A minibinder against a Bacteroidota cytidyltransferase-like protein

A tyrosine on a target helix stood out at this site, ringed by binder side chains and close to a phenylalanine and several basic residues. The target was a cytidyltransferase-like domain-containing protein from Bacteroidota, possibly a single domain of it, and the binder was a helical design of 77 residues. Structures and the effect of every swap were inferred by computation, and nothing was measured.

Target sequence: MDKREILYGKILSKSELKRKLAFWRYKDQRIVMVYGTFETLKPGIVDMIMQAANQGDVLLVALRSDRLVQKQKGEGCPQFNQFNRAYVLASLLQVSGIVVVEEDELGGLIEQVHPGFTAFCKHATDEEKKLFRSVVDWGGEFAEFDSDKILTEPVSIEGEKAD

Starting binder: SRFEKFESMSKEEQREFMRDLFGADEDDEDFFGSDLDGSFDELLPFFPDADEEDVRFFRQLRDYFRENFAGEEEEEQ

Modelled complex:
């Protein structure tokens, strides 16, 4: 099998999402959802994705469409189209699925998915934050992350750092 | 088992689960009356990270569907 097919399989159409949700819910898996443009996977964004993934069993990325990015950021954007942005995300082991979101689709997607946890960056709009927080209506949780964060090298738990 | 959980569902719940799993539209009147062999062939590739229990579950679903929806032919060679 072409190893790229694994990545393509994570990029979900609406009908494919319906299939994944049926199976994930049947297995009682806690679905984590993140939302963004993800044009560049800087360390803070990767860290947000990993911390979000720790909160559940499967991670679904809601990816802003090319049209939505152009509306938000203006002419000449995005630099990388939605397929390329999704392709890079799909290479992360922790990402279980990616679905592209058009304008005004985020609320419906959250209602459809019923995530147990939502993660968003501090740069999300007030409307987007309201939608992510709505998961509390069915007992879900949410967190805001600093996607611009610069990571610090971890200290070993079993040993001391050499002087 | 996962299949025992499916078997315990009402018939209507079983139909809903099957439509969702195969991505069928709610108004697909022929979904259960059609030949689904091709659709079952797509389940395993669609879930490439399925573990051994999941694979067994899909196989059991296929056999159940053949016996209960595909009609009487499933016992022929």
């Amino acid at each position: 099998m072409d190893k790229r097919e694994i990545l393509y399989g994570k990029i979900l159409s609406k009908s494919e999402l319906k299939r994944k949700l049926a199976f994930w819910r049947y297995k009682d898996q806690r679905i984590v959802m993140v939302y963004g443009t993800f044009e560049t996977l800087k360390p803070g964004i990767v860290d947000m994705i990993m911390q979000a993934a720790n909160q559940g069993d499967v991670l679904l990325v809601a990816l802003r469409s090319d049209r939505l990015v152009q509306k938000q950021k203006g002419e000449g954007c995005p630099q990388f189209n939605q397929f390329n942005r999704a392709y890079v995300l799909a290479s992360l082991l922790q990402v279980s699925g990616i679905v592209v979101v058009e304008e005004d689709e985020l609320g419906g997607l959250i209602e459809q998915v019923h995530p147990g946890f939502t993660a968003f960056c501090k740069h999300a709009t007030d409307e987007e934050k309201k939608l992510f927080r709505s998961v509390v209506d069915w007992g879900g949780e949410f967190a805001e992350f600093d996607s611009d964060k610069i990571l610090t090298e971890p200290v070993s738990i079993e040993g001391e750092k050499a002087d | 088992s996962r299949f025992e959980k499916f078997e315990s569902m009402s018939k209507e719940e079983q139909r809903e689960f099957m439509r969702d799993l195969f991505g069928a539209d709610e108004d697909d009147e022929d979904f259960f009356g059609s030949d689904l062999d091709g659709s079952f062939d797509e389940l395993l590739p669609f879930f490439p990270d399925a573990d051994e229990e999941d694979v067994r579950f899909f196989r059991q679903l296929r056999d159940y569907f053949r016996e209960n929806f595909a009609g009487e032919e499933e016992e022929e060679q």

That tyrosine, Y26, lay in a helical stretch with the target's E16, K18, R19, K20, A22, F23 and K27, followed by D28 in a loop. Each round made one swap in the template, the best design up to that point.

Round 1. The first swap was D to N at position 54, in the binder's fourth helix, where D54 lay against the target's F23 and K27 and formed a salt bridge with K27. With the asparagine introduced, we saw looser predicted binding, and the template stayed. The variant could not be placed on the target with confidence. Asparagine has nearly the shape of aspartate but no charge, so the salt bridge probably mattered.

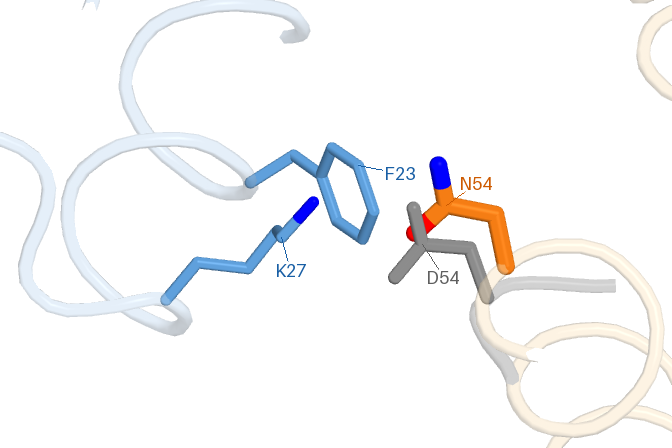
D to N at position 54, laid onto the template's pose beside target F23 and K27, with the old side chain gray, the new one orange and target residues blue. In every panel, a dashed line is a polar contact in that particular model; the text goes by what most predictions agree on, which may be fewer bonds.

Round 2. We swapped L to D at position 21, in the second helix, where the leucine's backbone hydrogen-bonded to the target's R19. Against the template, the swap likely lost on binding and was dropped. No reliable pose emerged. Aspartate has the same backbone, so the cause presumably lay in the side chain: a short, charged group may have suited neither the helix nor its surroundings.

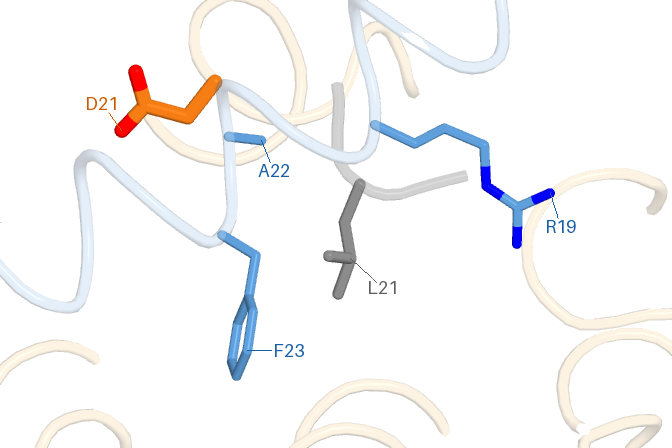
L to D at position 21, laid onto the template's pose, with target R19, A22 and F23.

Round 3. Next came R to Y at position 2, in the first helix. R2 made a backbone hydrogen bond to the target's Y26 and rested on Y26 and K27, close to the lysine's like charge. Following the swap, the modelled complex was about equally stable, so the template was unchanged. Y2 still rested on both residues but lacked the hydrogen bond. Relief from charge repulsion may have been offset by that loss.

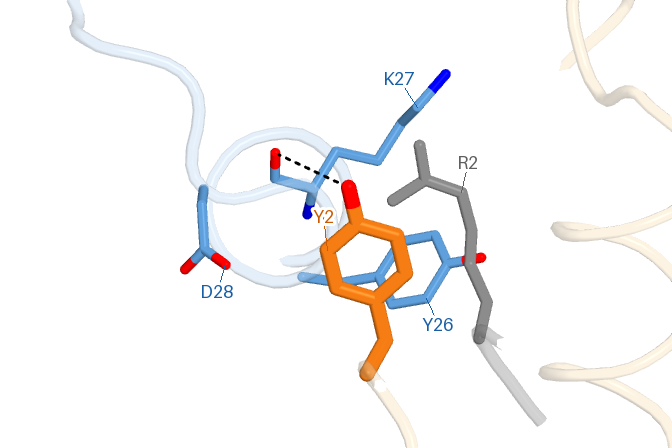
R to Y at position 2, with target Y26, K27 and D28.

Round 4. We tried E to F at position 42, in the third helix, where the glutamate only grazed the target's R19. With phenylalanine in place, predicted binding was looser, and the swap was discarded. The variant's position on the target was uncertain. A bulky, neutral ring may have been a poor substitute for an acid near an arginine.

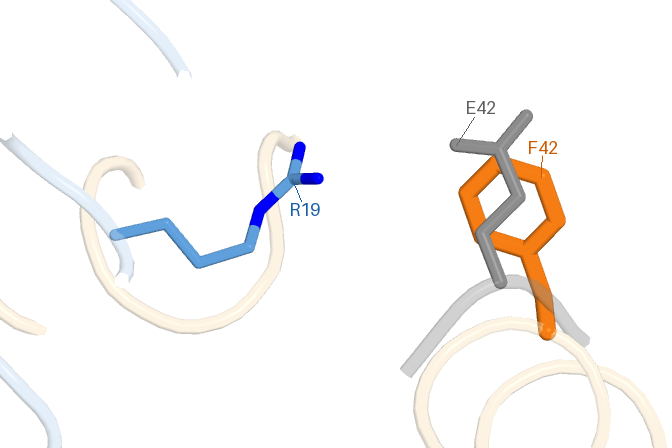
E to F at position 42, with target R19.

Round 5. The swap was F to V at position 47, a loop residue whose ring lay against the target's R19, K20 and F23. Compared with the template, valine likely lost on binding and was not kept. It gave no dependable pose. Arginine and lysine have long hydrocarbon stems that a ring can cover, and valine was probably too short to span them and reach F23.

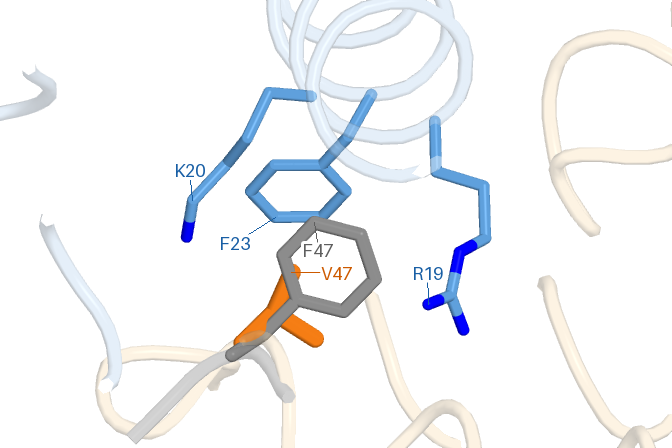
F to V at position 47, with target R19, K20 and F23.

Round 6. We swapped F to L at position 22, in the binder's second helix, where the ring had only marginal contact with the target's R19. Afterward, the complex was predicted to be much more stable, and this design became the template. L22 hardly touched R19 either, but the binder's D20 gained a salt bridge to the target's K18. The smaller side chain may have let the helix settle into a better position, making the benefit indirect.

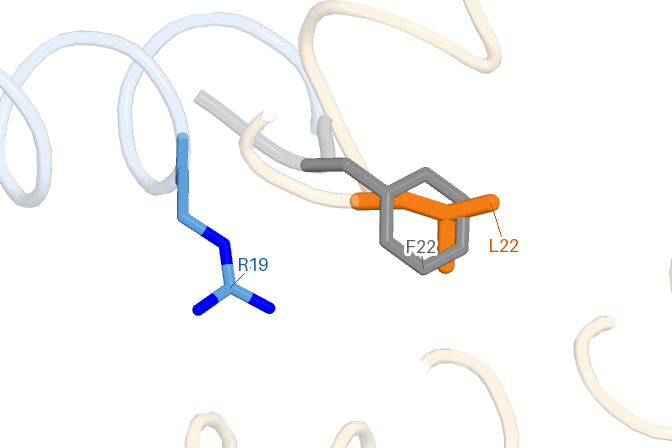
F to L at position 22, with target R19.

Round 7. On the L22 template we made E to D at position 42, whose glutamate still just brushed the target's R19. With aspartate introduced, we saw tighter predicted binding and carried the swap forward. D42 remained at the fringe of R19, so the contacts did not explain the gain. Together with round 4, this suggested a preference for a compact acid here.

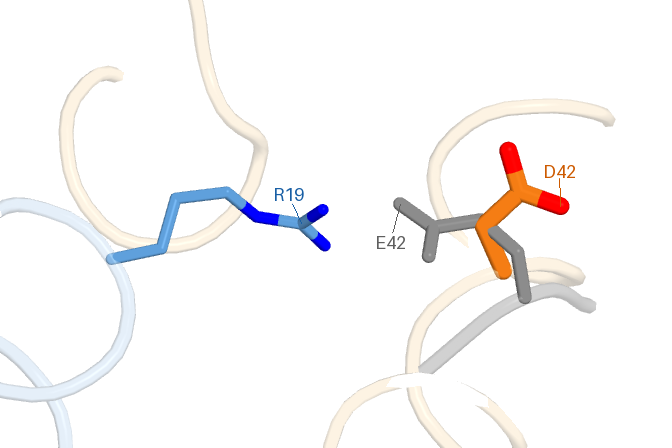
E to D at position 42, with target R19.

Round 8. We tried F to P at position 57, in the fourth helix, where the ring packed against the target's F23 and Y26. Against the template, proline likely lost heavily on binding and was set aside. No convincing pose was found. Proline removed the aromatic surface and also tends to break helices, and either effect could have been responsible.

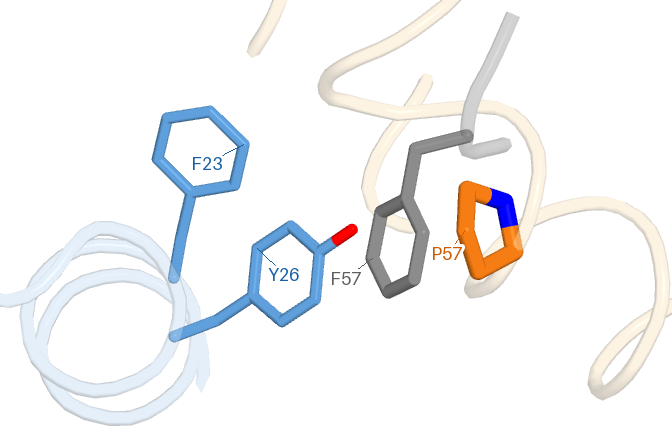
F to P at position 57, with target F23 and Y26.

Round 9. This swap was D to E at position 54, the residue lying against the target's F23 and salt-bridged to K27. Following it, the computed complex was far less stable, and D54 stayed. The variant had no trustworthy placement. Glutamate kept the charge but added a methylene, whereas asparagine had kept the length without the charge. The position seemed to need both properties of aspartate.

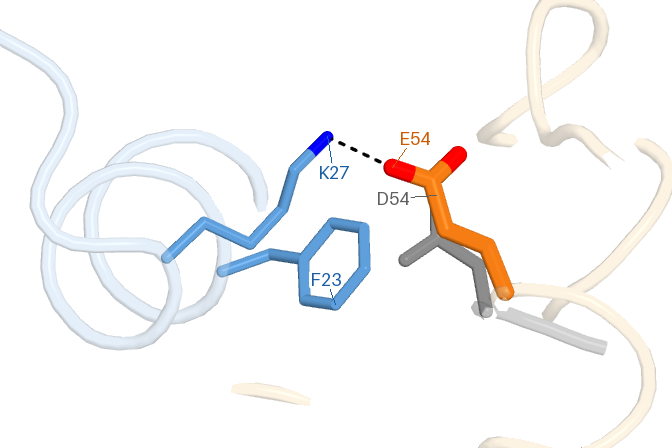
D to E at position 54, with target F23 and K27.

Round 10. We swapped L to W at position 43, a third-helix residue that scarcely reached the target's R19. With tryptophan introduced, predicted binding was much looser, and we kept the leucine. The pose could not be resolved with confidence. So faint an original contact explained little, though the large indole may have disturbed the binder's own packing.

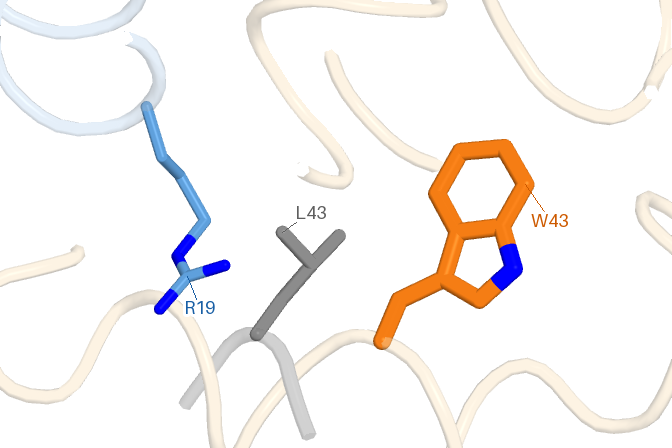
L to W at position 43, with target R19.

Round 11. Next was F to H at position 58, in the fourth helix, where the phenylalanine sat against the target's F23. Relative to the template, histidine likely lost on binding by a wide margin and was dropped. No reliable pose was obtained. Histidine is aromatic but smaller and more polar, which probably made it a poor partner for the nonpolar F23 ring.

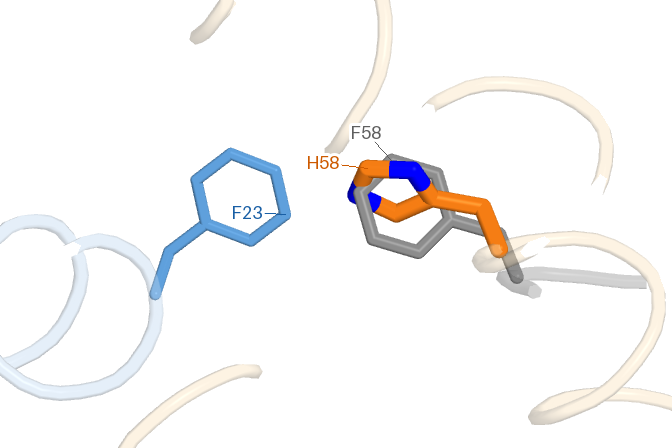
F to H at position 58, with target F23.

Round 12. We made L to S at position 21. In this template, L21 packed against the target's F23 as well as hydrogen-bonding to R19 through its backbone. After the swap, the complex was predicted to be much less stable, so L21 was retained. The variant could not be docked confidently. Uncharged serine had now fared poorly alongside aspartate, pointing to lost hydrophobic bulk as the likely shared cause.

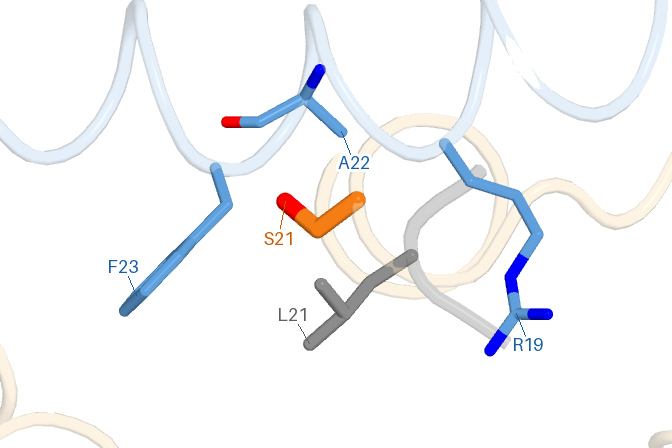
L to S at position 21, laid onto the template's pose, with target R19, A22 and F23.

Round 13. The swap was F to A at position 17, in the second helix, where the ring leaned on the target's Y26. With alanine there, we saw far looser predicted binding and left the template as it was. The binding pose became uncertain. A methyl group could hardly replace the ring against Y26, and it may also have left a gap between the binder's helices.

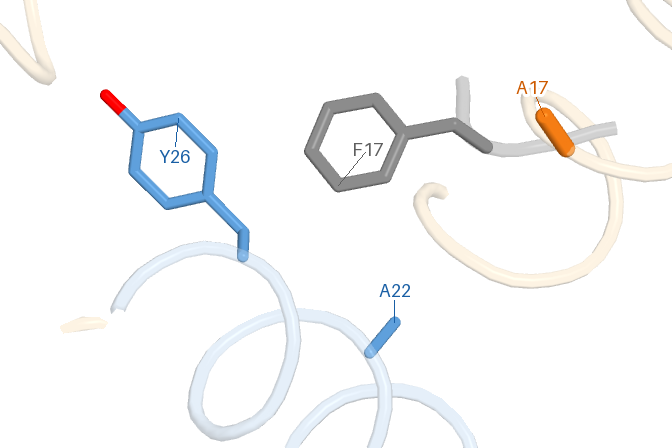
F to A at position 17, with target A22 and Y26.

Round 14. We tried L to W at position 22, where the leucine barely met the target's R19. Against the template, tryptophan likely lost badly on binding and was not adopted. W22 made a backbone hydrogen bond to R19, and the binder's F47 regained packing there. However, the binder's K5 and F6 lost their hydrogen bonds with the target's Y26, and K5 its packing too. Leucine had now outdone both aromatics, suggesting that bulk here shifted the binder unfavorably.

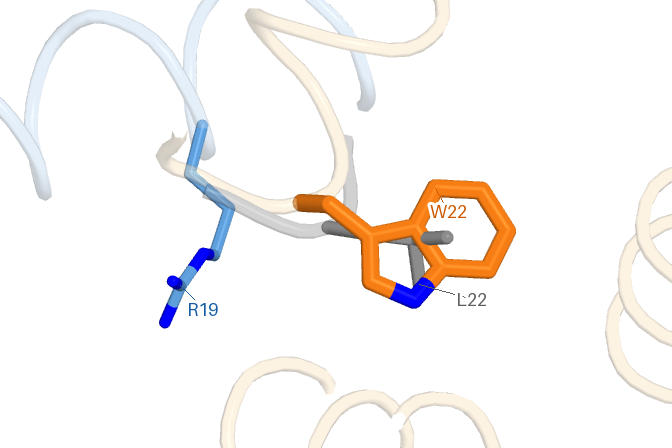
L to W at position 22, with target R19.

Round 15. We swapped F to V at position 6, in the first helix, where F6 packed against the target's Y26 and hydrogen-bonded to it through the backbone. Following the swap, the modelled complex was far less stable, and F6 stayed. V6 had no consistent target contact. The binder's R2 and K5 also lost their hydrogen bonds with Y26, and K5 its packing. New contacts from binder L21 to target A22, F47 to R19 and D54 to Y26 evidently did not compensate. The small, beta-branched valine may have unseated the first helix.

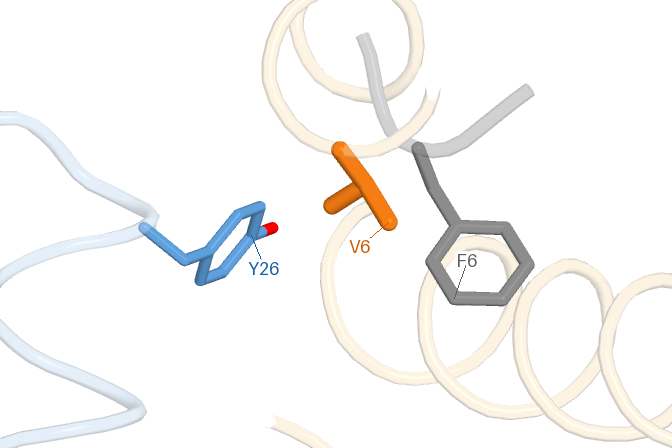
F to V at position 6, with target Y26.

Round 16. We made R to L at position 2, where the arginine still rested on the target's Y26 and like-charged K27, with its backbone hydrogen-bonded to Y26. With leucine introduced, predicted binding was tighter, and this became the template. L2 kept the hydrogen bond and packing with Y26 and no longer touched K27, while the binder's F6 stopped packing on Y26. Tyrosine had also removed the charge yet only tied, so the gain plausibly came from easing repulsion while preserving the hydrogen bond.

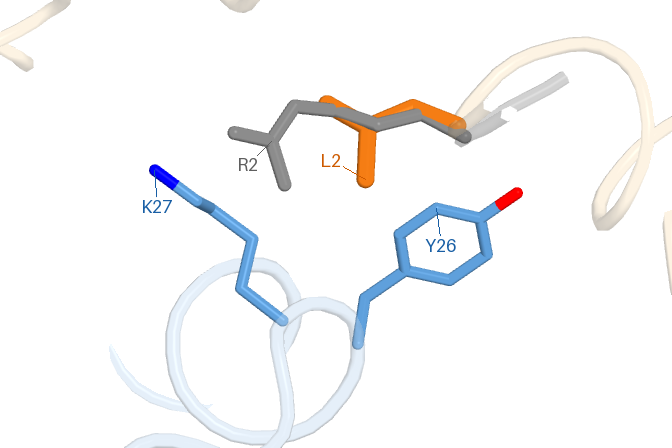
R to L at position 2, with target Y26 and K27.

The best design combined F to L at position 22, E to D at position 42 and R to L at position 2. Its interface was modelled with confidence, and its predicted binding was far better than that of the start.

Final binder: SLFEKFESMSKEEQREFMRDLLGADEDDEDFFGSDLDGSFDDLLPFFPDADEEDVRFFRQLRDYFRENFAGEEEEEQ

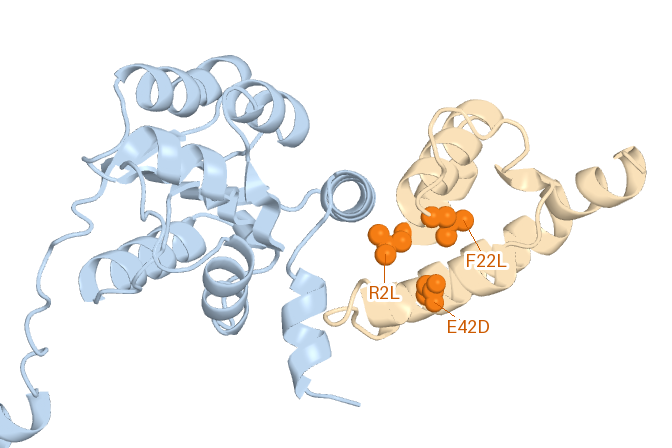
The whole final complex, with the target pale blue, the binder pale orange and side chains that differ from the start as orange spheres.

The predictions favored nonpolar cover for the target's Y26 and F23: phenylalanines at binder positions 17, 47, 57 and 58, and leucine at 21. They also favored keeping the first helix hydrogen-bonded to Y26 through L2, K5 and F6. The binder's F46 covered the target's E16, R19 and K20 but was never varied. Among the charges, aspartate at 54 best suited the target's K27, and the binder's D20 paired with K18. Positions that hardly touched the target mattered too, with leucine preferred at 22 and 43 and aspartate at 42. The predictions argued against shrinking the hydrophobic contact residues or making them polar, placing proline in the fourth helix, neutralizing or lengthening D54, and putting large rings at 22, 42 or 43.